Biochemist: Which surface of this Bacillales acetyltransferase does the nanobody cover?

Target: MQIKKGTNKFYVGEDENNFLAQMTYVPSGEGMIIIDHTEVSDELRGQHVGKDLVEAGVTYARENNLKIVPLCPFAKSVFDKTPEYEDVLKN

Starting nanobody, numbered sequentially rather than by an antibody scheme: EVQLVESGGGLVQPGGSLTLSCAASGFSLSGYPLAWYRQAPGKKRELVAFISIGGDAYYMDSVKGRFTISRDNAKNSVYLQMNSLRAEDTAVYYCAARNRVSQETSWGQGTLVTVSS

This is the structural model for those sequences.
Amino acid sequence: MQIKKGTNKFYVGEDENNFLAQMTYVPSGEGMIIIDHTEVSDELRGQHVGKDLVEAGVTYARENNLKIVPLCPFAKSVFDKTPEYEDVLKN
Amino acid sequence: EVQLVESGGGLVQPGGSLTLSCAASGFSLSGYPLAWYRQAPGKKRELVAFISIGGDAYYMDSVKGRFTISRDNAKNSVYLQMNSLRAEDTAVYYCAARNRVSQETSWGQGTLVTVSS
């Protein structure tokens, strides 16, 4: 499943406006992004797409020297279960 | 016309409370993540509080436990309850709504909060 980057989001689908899954973020200043929404269509359920979206966001943050506030409940759960992401966790 | 209008700022003593309100016209806030920012003289505008469409809230460290952001979609408004105010909270406060499609941010004109004895 190919994760693509759009404007302030990561997604799976034809393009950023026609997606089966997405994770959006808000640039919030001070080298910080807030992951505020994650959605995965039923067609992709059970394929770990949500975790892959979060991983893409983490890679992006590392490459751009950013910190992440995983505000949406799904992203928060992934960060809580993944100690390896602590390098980009804001708090 | 799309507008955000802040109100509720004023002069308050340290330890006091204020409630800021921001009402939207020309569009519905229900589809928008919302935030309060502030800017003190000579400083960059900084995020104070953020609330997602789903109601999840984030606060900058210095205001955690003292400030509460809330949204009321029926009144097309976002609020900032500010308790235990300190001199360093003195700033112009702006509400902001981020359009997820255009990625443009709509800003209010600001409301001044002054915390002084």
């Amino acid at each position: 499943m190919q994760i693509k980057k759009g404007t302030n989001k990561f997604y799976v689908g034809e393009d950023e406006n026609n997606f089966l899954a997405q994770m959006t973020y808000v640039p919030s200043g001070e080298g910080m992004i807030i992951i505020d929404h994650t959605e995965v269509s039923d067609e992709l359920r059970g394929q770990h797409v949500g975790k892959d979206l979060v991983e893409a966001g983490v890679t992006y943050a590392r490459e751009n020297n950013l910190k992440i506030v995983p505000l949406c409940p799904f992203a928060k759960s992934v960060f809580d279960k993944t100690p390896e992401y602590e390098d980009v966790l804001k708090n | 016309e799309v507008q955000l209008v802040e109100s509720g700022g004023g002069l308050v003593q340290p330890g006091g409370s204020l409630t800021l309100s921001c009402a939207a016209s020309g569009f519905s806030l229900s589809g928008y993540p919302l935030a309060w920012y502030r800017q003190a003289p000579g400083k960059k505008r900084e995020l104070v509080a953020f609330i997602s469409i789903g109601g999840d809230a984030y606060y900058m460290d210095s205001v955690k436990g003292r400030f509460t952001i809330s949204r009321d979609n029926a009144k097309n408004s976002v609020y900032l309850q500010m308790n235990s105010l300190r001199a360093e909270d003195t700033a112009v406060y702006y509400c902001a709504a981020r359009n997820r499609v255009s990625q443009e941010t709509s800003w209010g004109q600001g409301t001044l909060v002054t915390v002084s004895s």

Structural biologist: Mostly strands and nearby loops, where a hydrophobic patch adjoins acidic side chains. Every structure and outcome here is predicted, not measured.

Biochemist: What does p.Asp56Trp + p.Gln103Leu do to the nanobody?

Structural biologist: Asp56 in CDR2 touches target Leu71 and Pro73; Gln103 in CDR3 touches target Thr7 and hydrogen-bonds to Asn8. The variant ranks far lower. No reliable pose emerges, and neither mutation can be singled out.

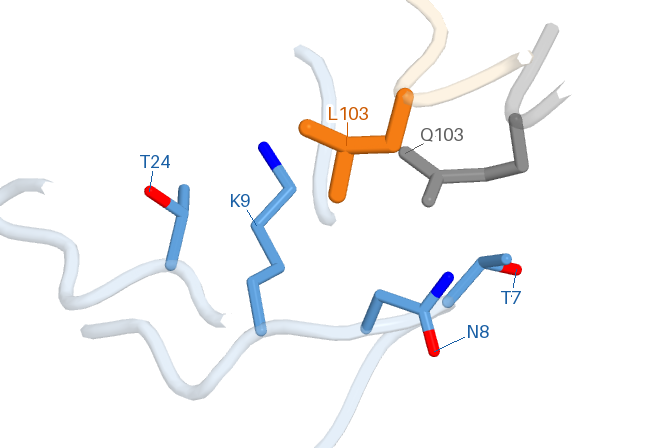
Mutation p.Gln103Leu near target Thr7 and Asn8, with the old side chain gray, the new orange and the target blue. Throughout, dashed lines are the polar contacts of just the one model drawn; a bond that most other predictions lack is treated as absent in the text.

Biochemist: And p.Phe50Ser + p.Asp56Pro + p.Tyr58His + p.Arg100Tyr?

Structural biologist: Alongside Asp56, CDR2's Phe50 covers target Val26, Ile34, Asp36 and Leu71, and Tyr58 meets target Met32, Val69 and Leu71. CDR3's Arg100 salt-bridges target Asp36. The predicted loss is large, with no dependable placement, perhaps because packing and charge pairing suffer together.

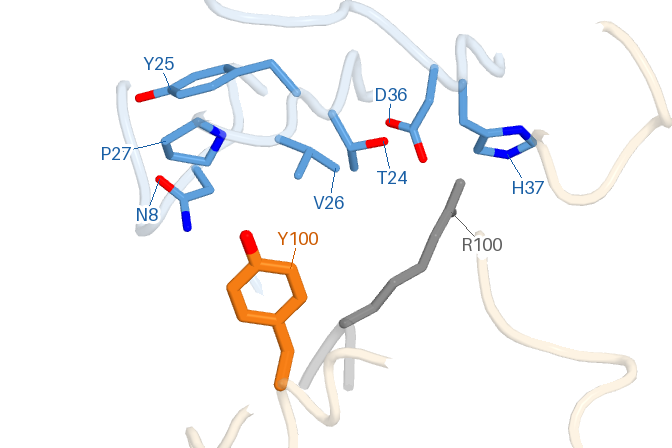
Mutation p.Arg100Tyr, overlaid on the earlier pose, near target Asp36 and His37.

Biochemist: What about p.Arg100Ile alone?

Structural biologist: Besides its salt bridge, Arg100 touches target His37. This ranks far lower. Isoleucine keeps that contact and adds a backbone hydrogen bond to target Gln22, apparently too little to replace the charge.

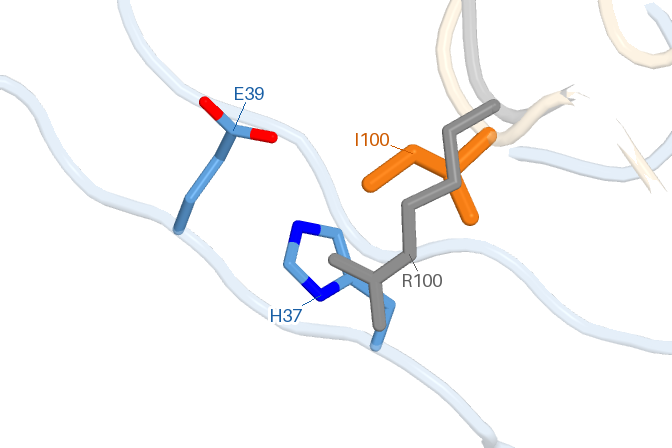
Mutation p.Arg100Ile in the new pose, beside target His37 and Glu39.

Biochemist: How does p.Ser52Thr + p.Ser102Thr fare?

Structural biologist: Ser52 in CDR2 grazes target Asp36 and Leu71; Ser102 in CDR3 has no steady partner. The variant ranks higher and becomes the baseline. Thr52 settles against both residues, plausibly through its extra methyl, while Thr102 only brushes target Asn17. Their contributions aren't separated.

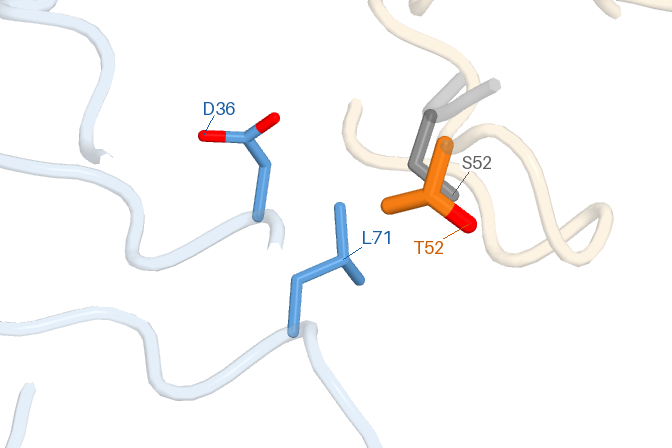
Mutation p.Ser52Thr beside target Asp36 and Leu71.

Biochemist: Then p.Phe50Asn + p.Arg98Phe + p.Val101Trp + p.Thr102Ser?

Structural biologist: Phe50 covers the patch. In CDR3, Arg98 touches target Val26, hydrogen-bonds to Tyr25's backbone and salt-bridges Asp36; Val101 contacts target Lys9, Asn17 and Phe19, and Thr102 skims Asn17. It underperforms badly in silico, without a credible pose. Losing Phe50's ring and Arg98's charge could both contribute.

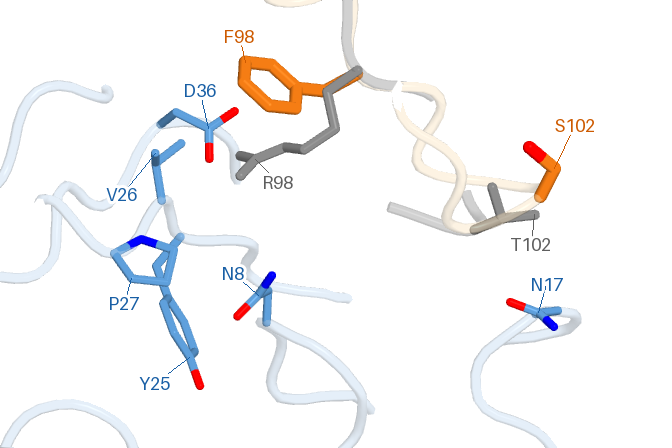
Mutations p.Arg98Phe + p.Thr102Ser, overlaid on the earlier pose, near target Asn17, Val26 and Asp36.

Biochemist: And p.Phe50Tyr + p.Tyr58Leu + p.Arg98Gly + p.Arg100Tyr?

Structural biologist: Both aromatics lie on the patch, Arg98 pairs with target Asp36, and Arg100 now pairs with target Glu39. A large predicted loss follows. Placement is uncertain; removing two positive charges beside acidic residues may be responsible.

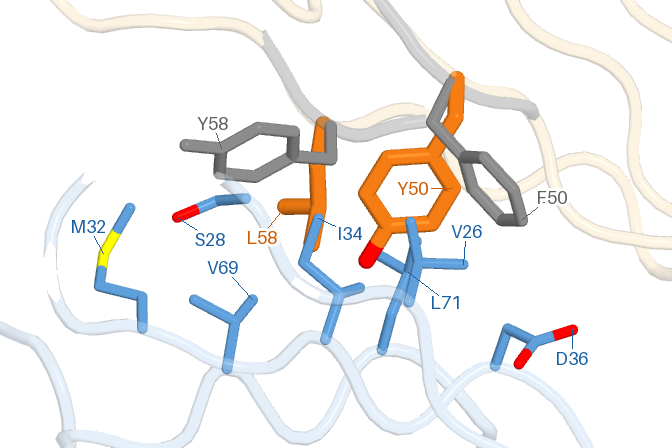
Mutations p.Phe50Tyr + p.Tyr58Leu, overlaid on the earlier pose, near target Val26, Ile34 and Val69.

Biochemist: What does p.Arg98His do?

Structural biologist: Arg98 engages target Tyr25, Val26 and Asp36. Histidine outperforms it in silico and is carried forward. Only the Val26 contact survives, but binder Phe50, Asp56 and Tyr58 regain target Ile34, Pro73 and Leu71, respectively. A shorter side chain may seat CDR2 better, although other contacts disappear.

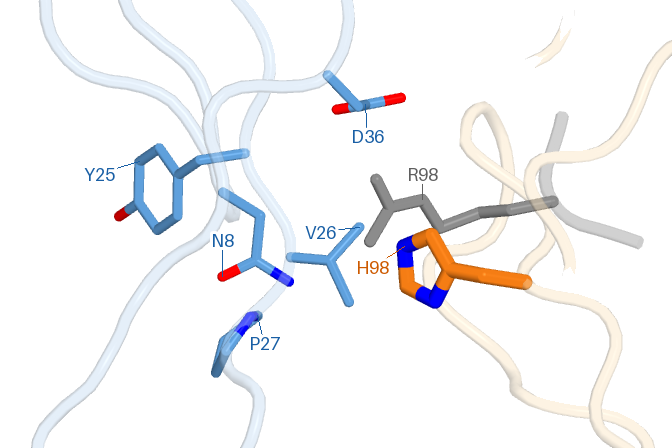
Mutation p.Arg98His near target Tyr25, Val26 and Asp36.

Biochemist: And p.Arg100Ile on this baseline?

Structural biologist: Here Arg100 only rests against target His37. Still, the variant ranks far lower, with no trustworthy pose. Arginine's charge may matter even without a steady salt bridge.

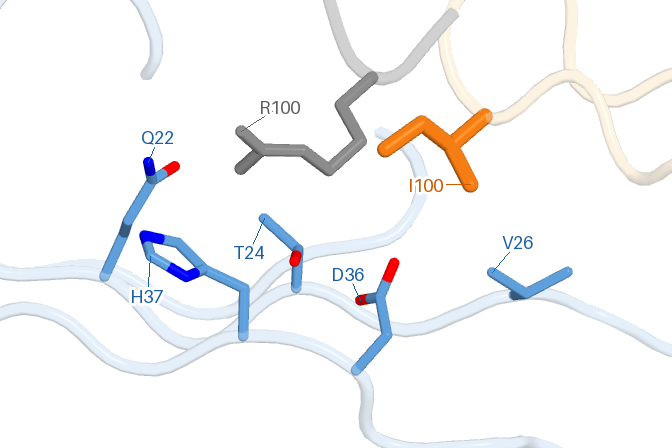
Mutation p.Arg100Ile near target Thr24, Asp36 and His37.

Biochemist: What about p.Val101Ile?

Structural biologist: Val101 now lacks a steady partner. The ranking is essentially unchanged, so valine stays. Isoleucine finds no partner either, which probably explains it.

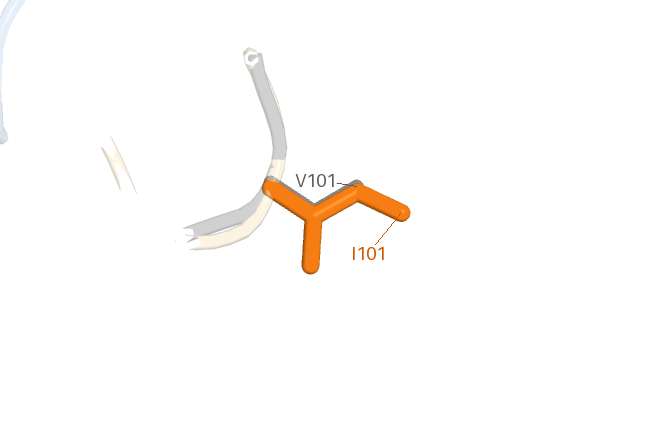
Mutation p.Val101Ile, with no target residue close enough to draw.

Biochemist: And p.Asp56Arg?

Structural biologist: Asp56 lies against target Leu71 and Pro73. The predicted loss is large. Arginine touches the same pair, so contacts don't explain it; reversed charge or added bulk might.

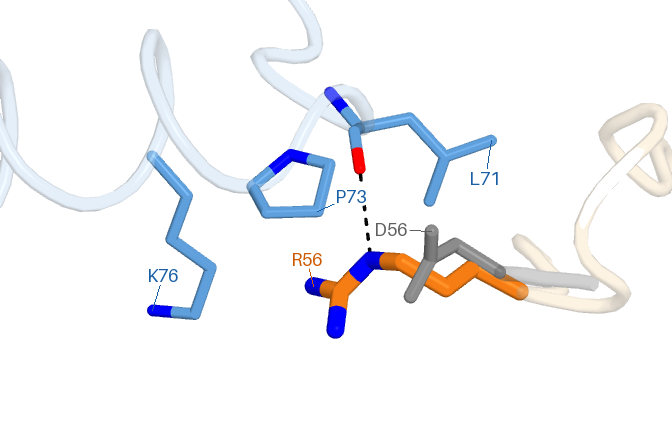
Mutation p.Asp56Arg near target Leu71, Pro73 and Lys76.

Biochemist: How about p.Phe50Leu + p.Asp56Met + p.Tyr58Ile + p.Gln103Ser?

Structural biologist: The CDR2 trio spans the patch out to target Pro73, while Gln103 hydrogen-bonds to target Asn8. This ranks far lower and has no convincing placement. Hydrophobicity alone seems insufficient; shape probably matters too.

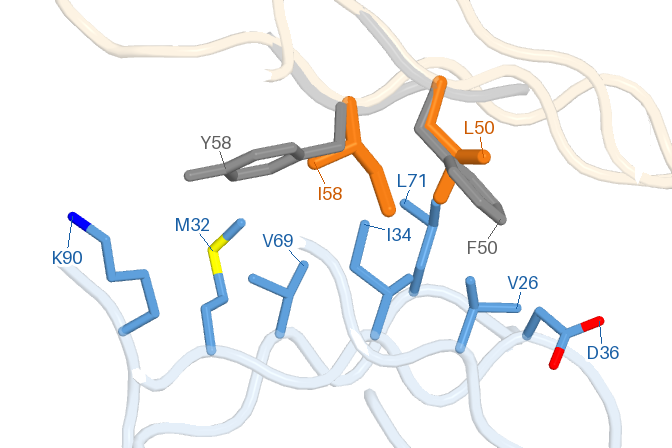
Mutations p.Phe50Leu + p.Tyr58Ile, overlaid on the earlier pose, near target Ile34, Val69 and Leu71.

Biochemist: And p.Thr52Trp?

Structural biologist: Thr52 nestles against target Asp36 and Leu71. Tryptophan underperforms severely in silico. No reliable complex emerges, suggesting there is no room for an indole.

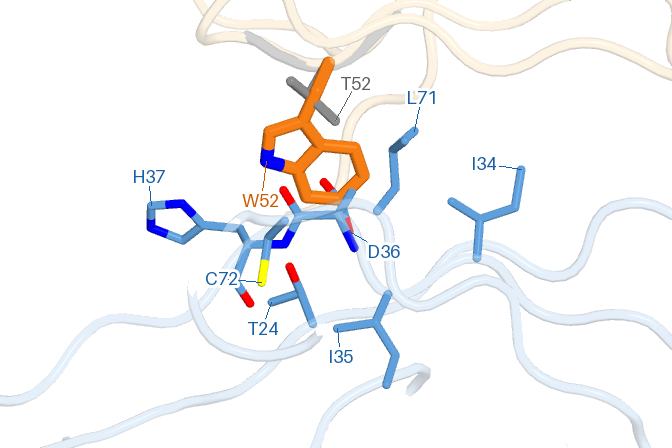
Mutation p.Thr52Trp, overlaid on the earlier pose, near target Asp36 and Leu71.

Biochemist: What of p.Pro33Ser + p.Asn99Asp + p.Arg100Tyr + p.Gln103Gly?

Structural biologist: Pro33 in CDR1 grazes target Asp36, and CDR3's Asn99 has no steady partner. Arg100 meets target His37, and Gln103 target Thr7 and Asn8. The variant ranks far lower. The nanobody shifts, and none of the new residues holds a contact, possibly because the loop becomes more negative beside an acidic surface.

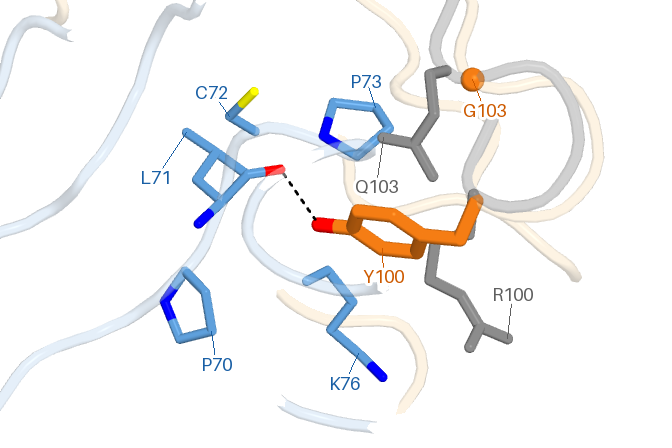
Mutations p.Arg100Tyr + p.Gln103Gly in the new pose, with target Leu71, Pro73 and Lys76.

Biochemist: And p.Pro33Ser + p.Tyr58Leu + p.Asn99Ser + p.Gln103Gly?

Structural biologist: Pro33, Asn99 and Gln103 start as just described; Tyr58 touches target Met32, Val69 and Leu71. This is a predicted gain and the new baseline. Ser33 hydrogen-bonds to target Asp36, Leu58 fits against target Ile34, Val69 and Leu71, and Gly103's backbone bonds to target Asn8. Ser99 stays unengaged. Binder Met60 reaches target Met32, and Arg100 regains target Glu39. A hydroxyl for the carboxylate and an aliphatic chain for the patch plausibly help, though neither is isolated.

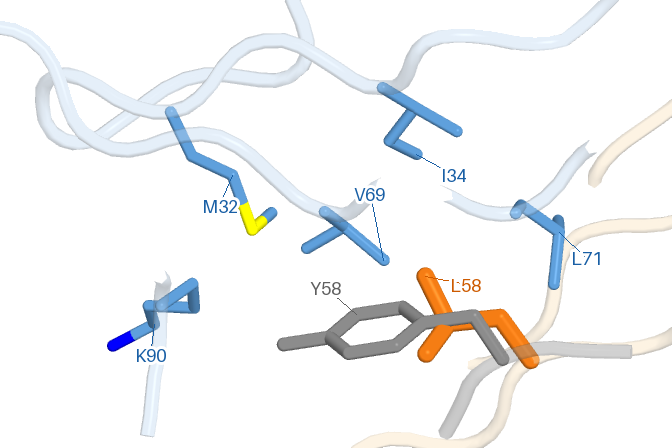
Mutation p.Tyr58Leu near target Met32, Ile34, Val69 and Leu71.

Biochemist: Then p.Asp56Ile + p.Leu58Pro?

Structural biologist: Both original residues touch target Leu71 and its neighbors. The result is a large predicted loss, with no dependable pose. Proline may distort the backbone as well as removing leucine's packing.

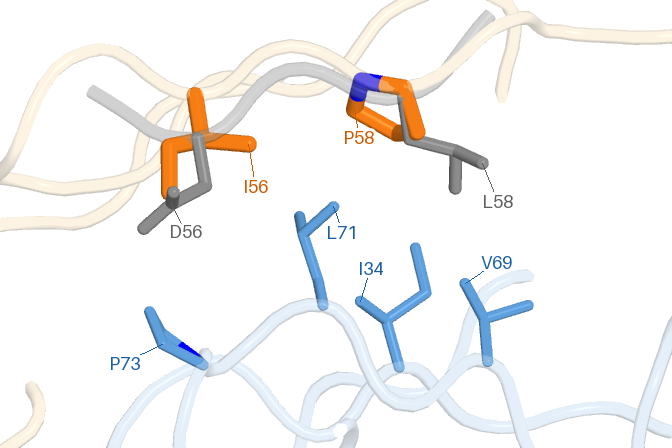
Mutations p.Asp56Ile + p.Leu58Pro near target Val69, Leu71 and Pro73.

Biochemist: And p.Phe50Ile + p.Thr52Val + p.Asp56Ile + p.Val101Phe?

Structural biologist: The three CDR2 residues gather around target Leu71; Val101 brushes target Asn17. This ranks far lower. Val52 and Ile56 preserve their contacts, and Phe101 makes a backbone hydrogen bond to target Lys9, but Ile50 retains only target Val26. Thinner coverage of the patch is one likely cause.

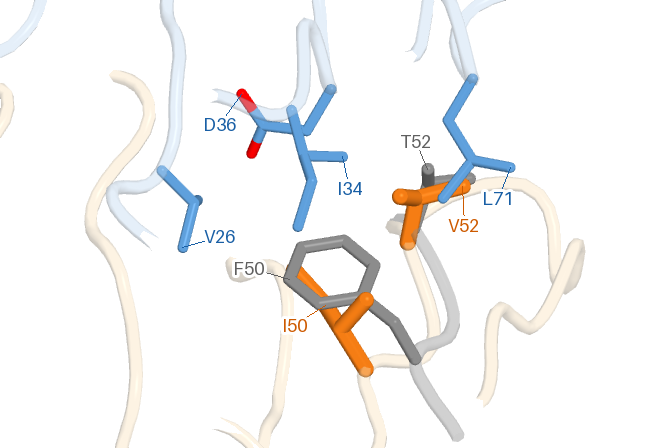
Mutations p.Phe50Ile + p.Thr52Val near target Val26, Ile34, Asp36 and Leu71.

Biochemist: What about p.Phe50His?

Structural biologist: Phe50 spans target Val26, Ile34, Asp36 and Leu71. Histidine underperforms in silico. It keeps all but Asp36; a smaller, more polar ring presumably suits this greasy surface less well.

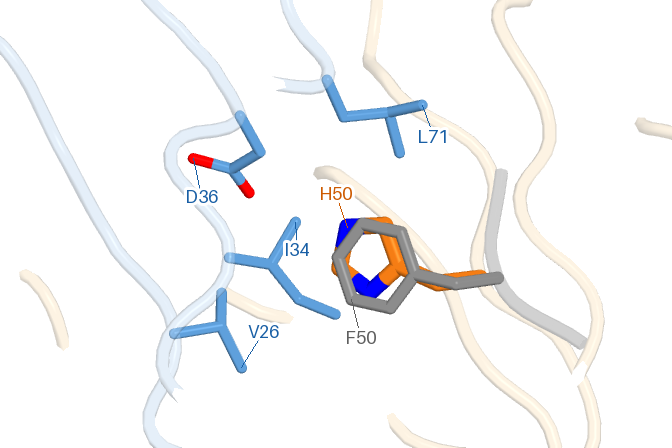
Mutation p.Phe50His near target Val26, Ile34, Asp36 and Leu71.

Biochemist: And p.Ser33Leu + p.His98Tyr?

Structural biologist: Ser33 hydrogen-bonds to target Asp36; His98 touches target Val26. The predicted loss is large. Both replacements keep their neighbors, but that hydrogen bond vanishes, Arg100 switches from target Glu39 to Asp36, and CDR2 loses some packing. Added bulk may disturb the fit.

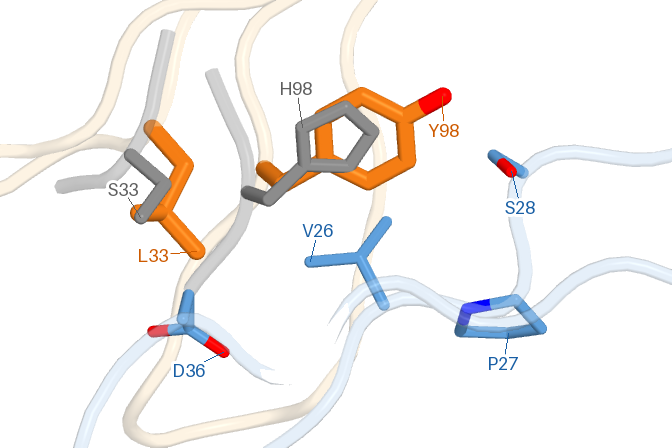
Mutations p.Ser33Leu + p.His98Tyr near target Val26 and Asp36.

Biochemist: Which design ranks highest overall?

Structural biologist: The one carrying p.Pro33Ser + p.Ser52Thr + p.Tyr58Leu + p.Arg98His + p.Asn99Ser + p.Ser102Thr + p.Gln103Gly. It ranks far above the start, with a confidently predicted interface.

Its sequence: EVQLVESGGGLVQPGGSLTLSCAASGFSLSGYSLAWYRQAPGKKRELVAFITIGGDALYMDSVKGRFTISRDNAKNSVYLQMNSLRAEDTAVYYCAAHSRVTGETSWGQGTLVTVSS

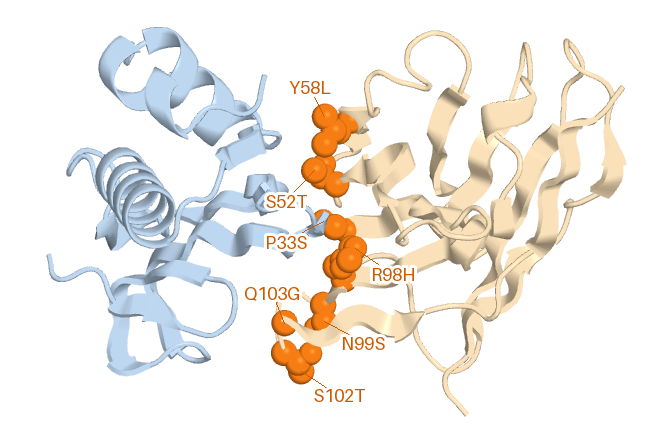
The whole complex, target pale blue and binder pale orange, with side chains that differ from the start as orange spheres.

Biochemist: So what does this target want?

Structural biologist: The predictions favor closely fitted packing over target Val26, Ile34, Val69 and Leu71, supplied by the binder's aromatic Phe50, compact Thr52 and aliphatic Leu58, with Asp56, Met60 and His98 around them. For target Asp36 and Glu39, they favor a small hydrogen-bond donor at binder position 33 and a positively charged arginine at 100. At binder position 103, a backbone hydrogen bond to target Asn8 appears sufficient.

They disfavor histidine at binder position 50, tryptophan at 52, arginine at 56 and every replacement tried for Arg100. Combinations need cautious reading: Ser33, Leu58 and Gly103 each appear in a far lower-ranked variant, yet all belong to the best design.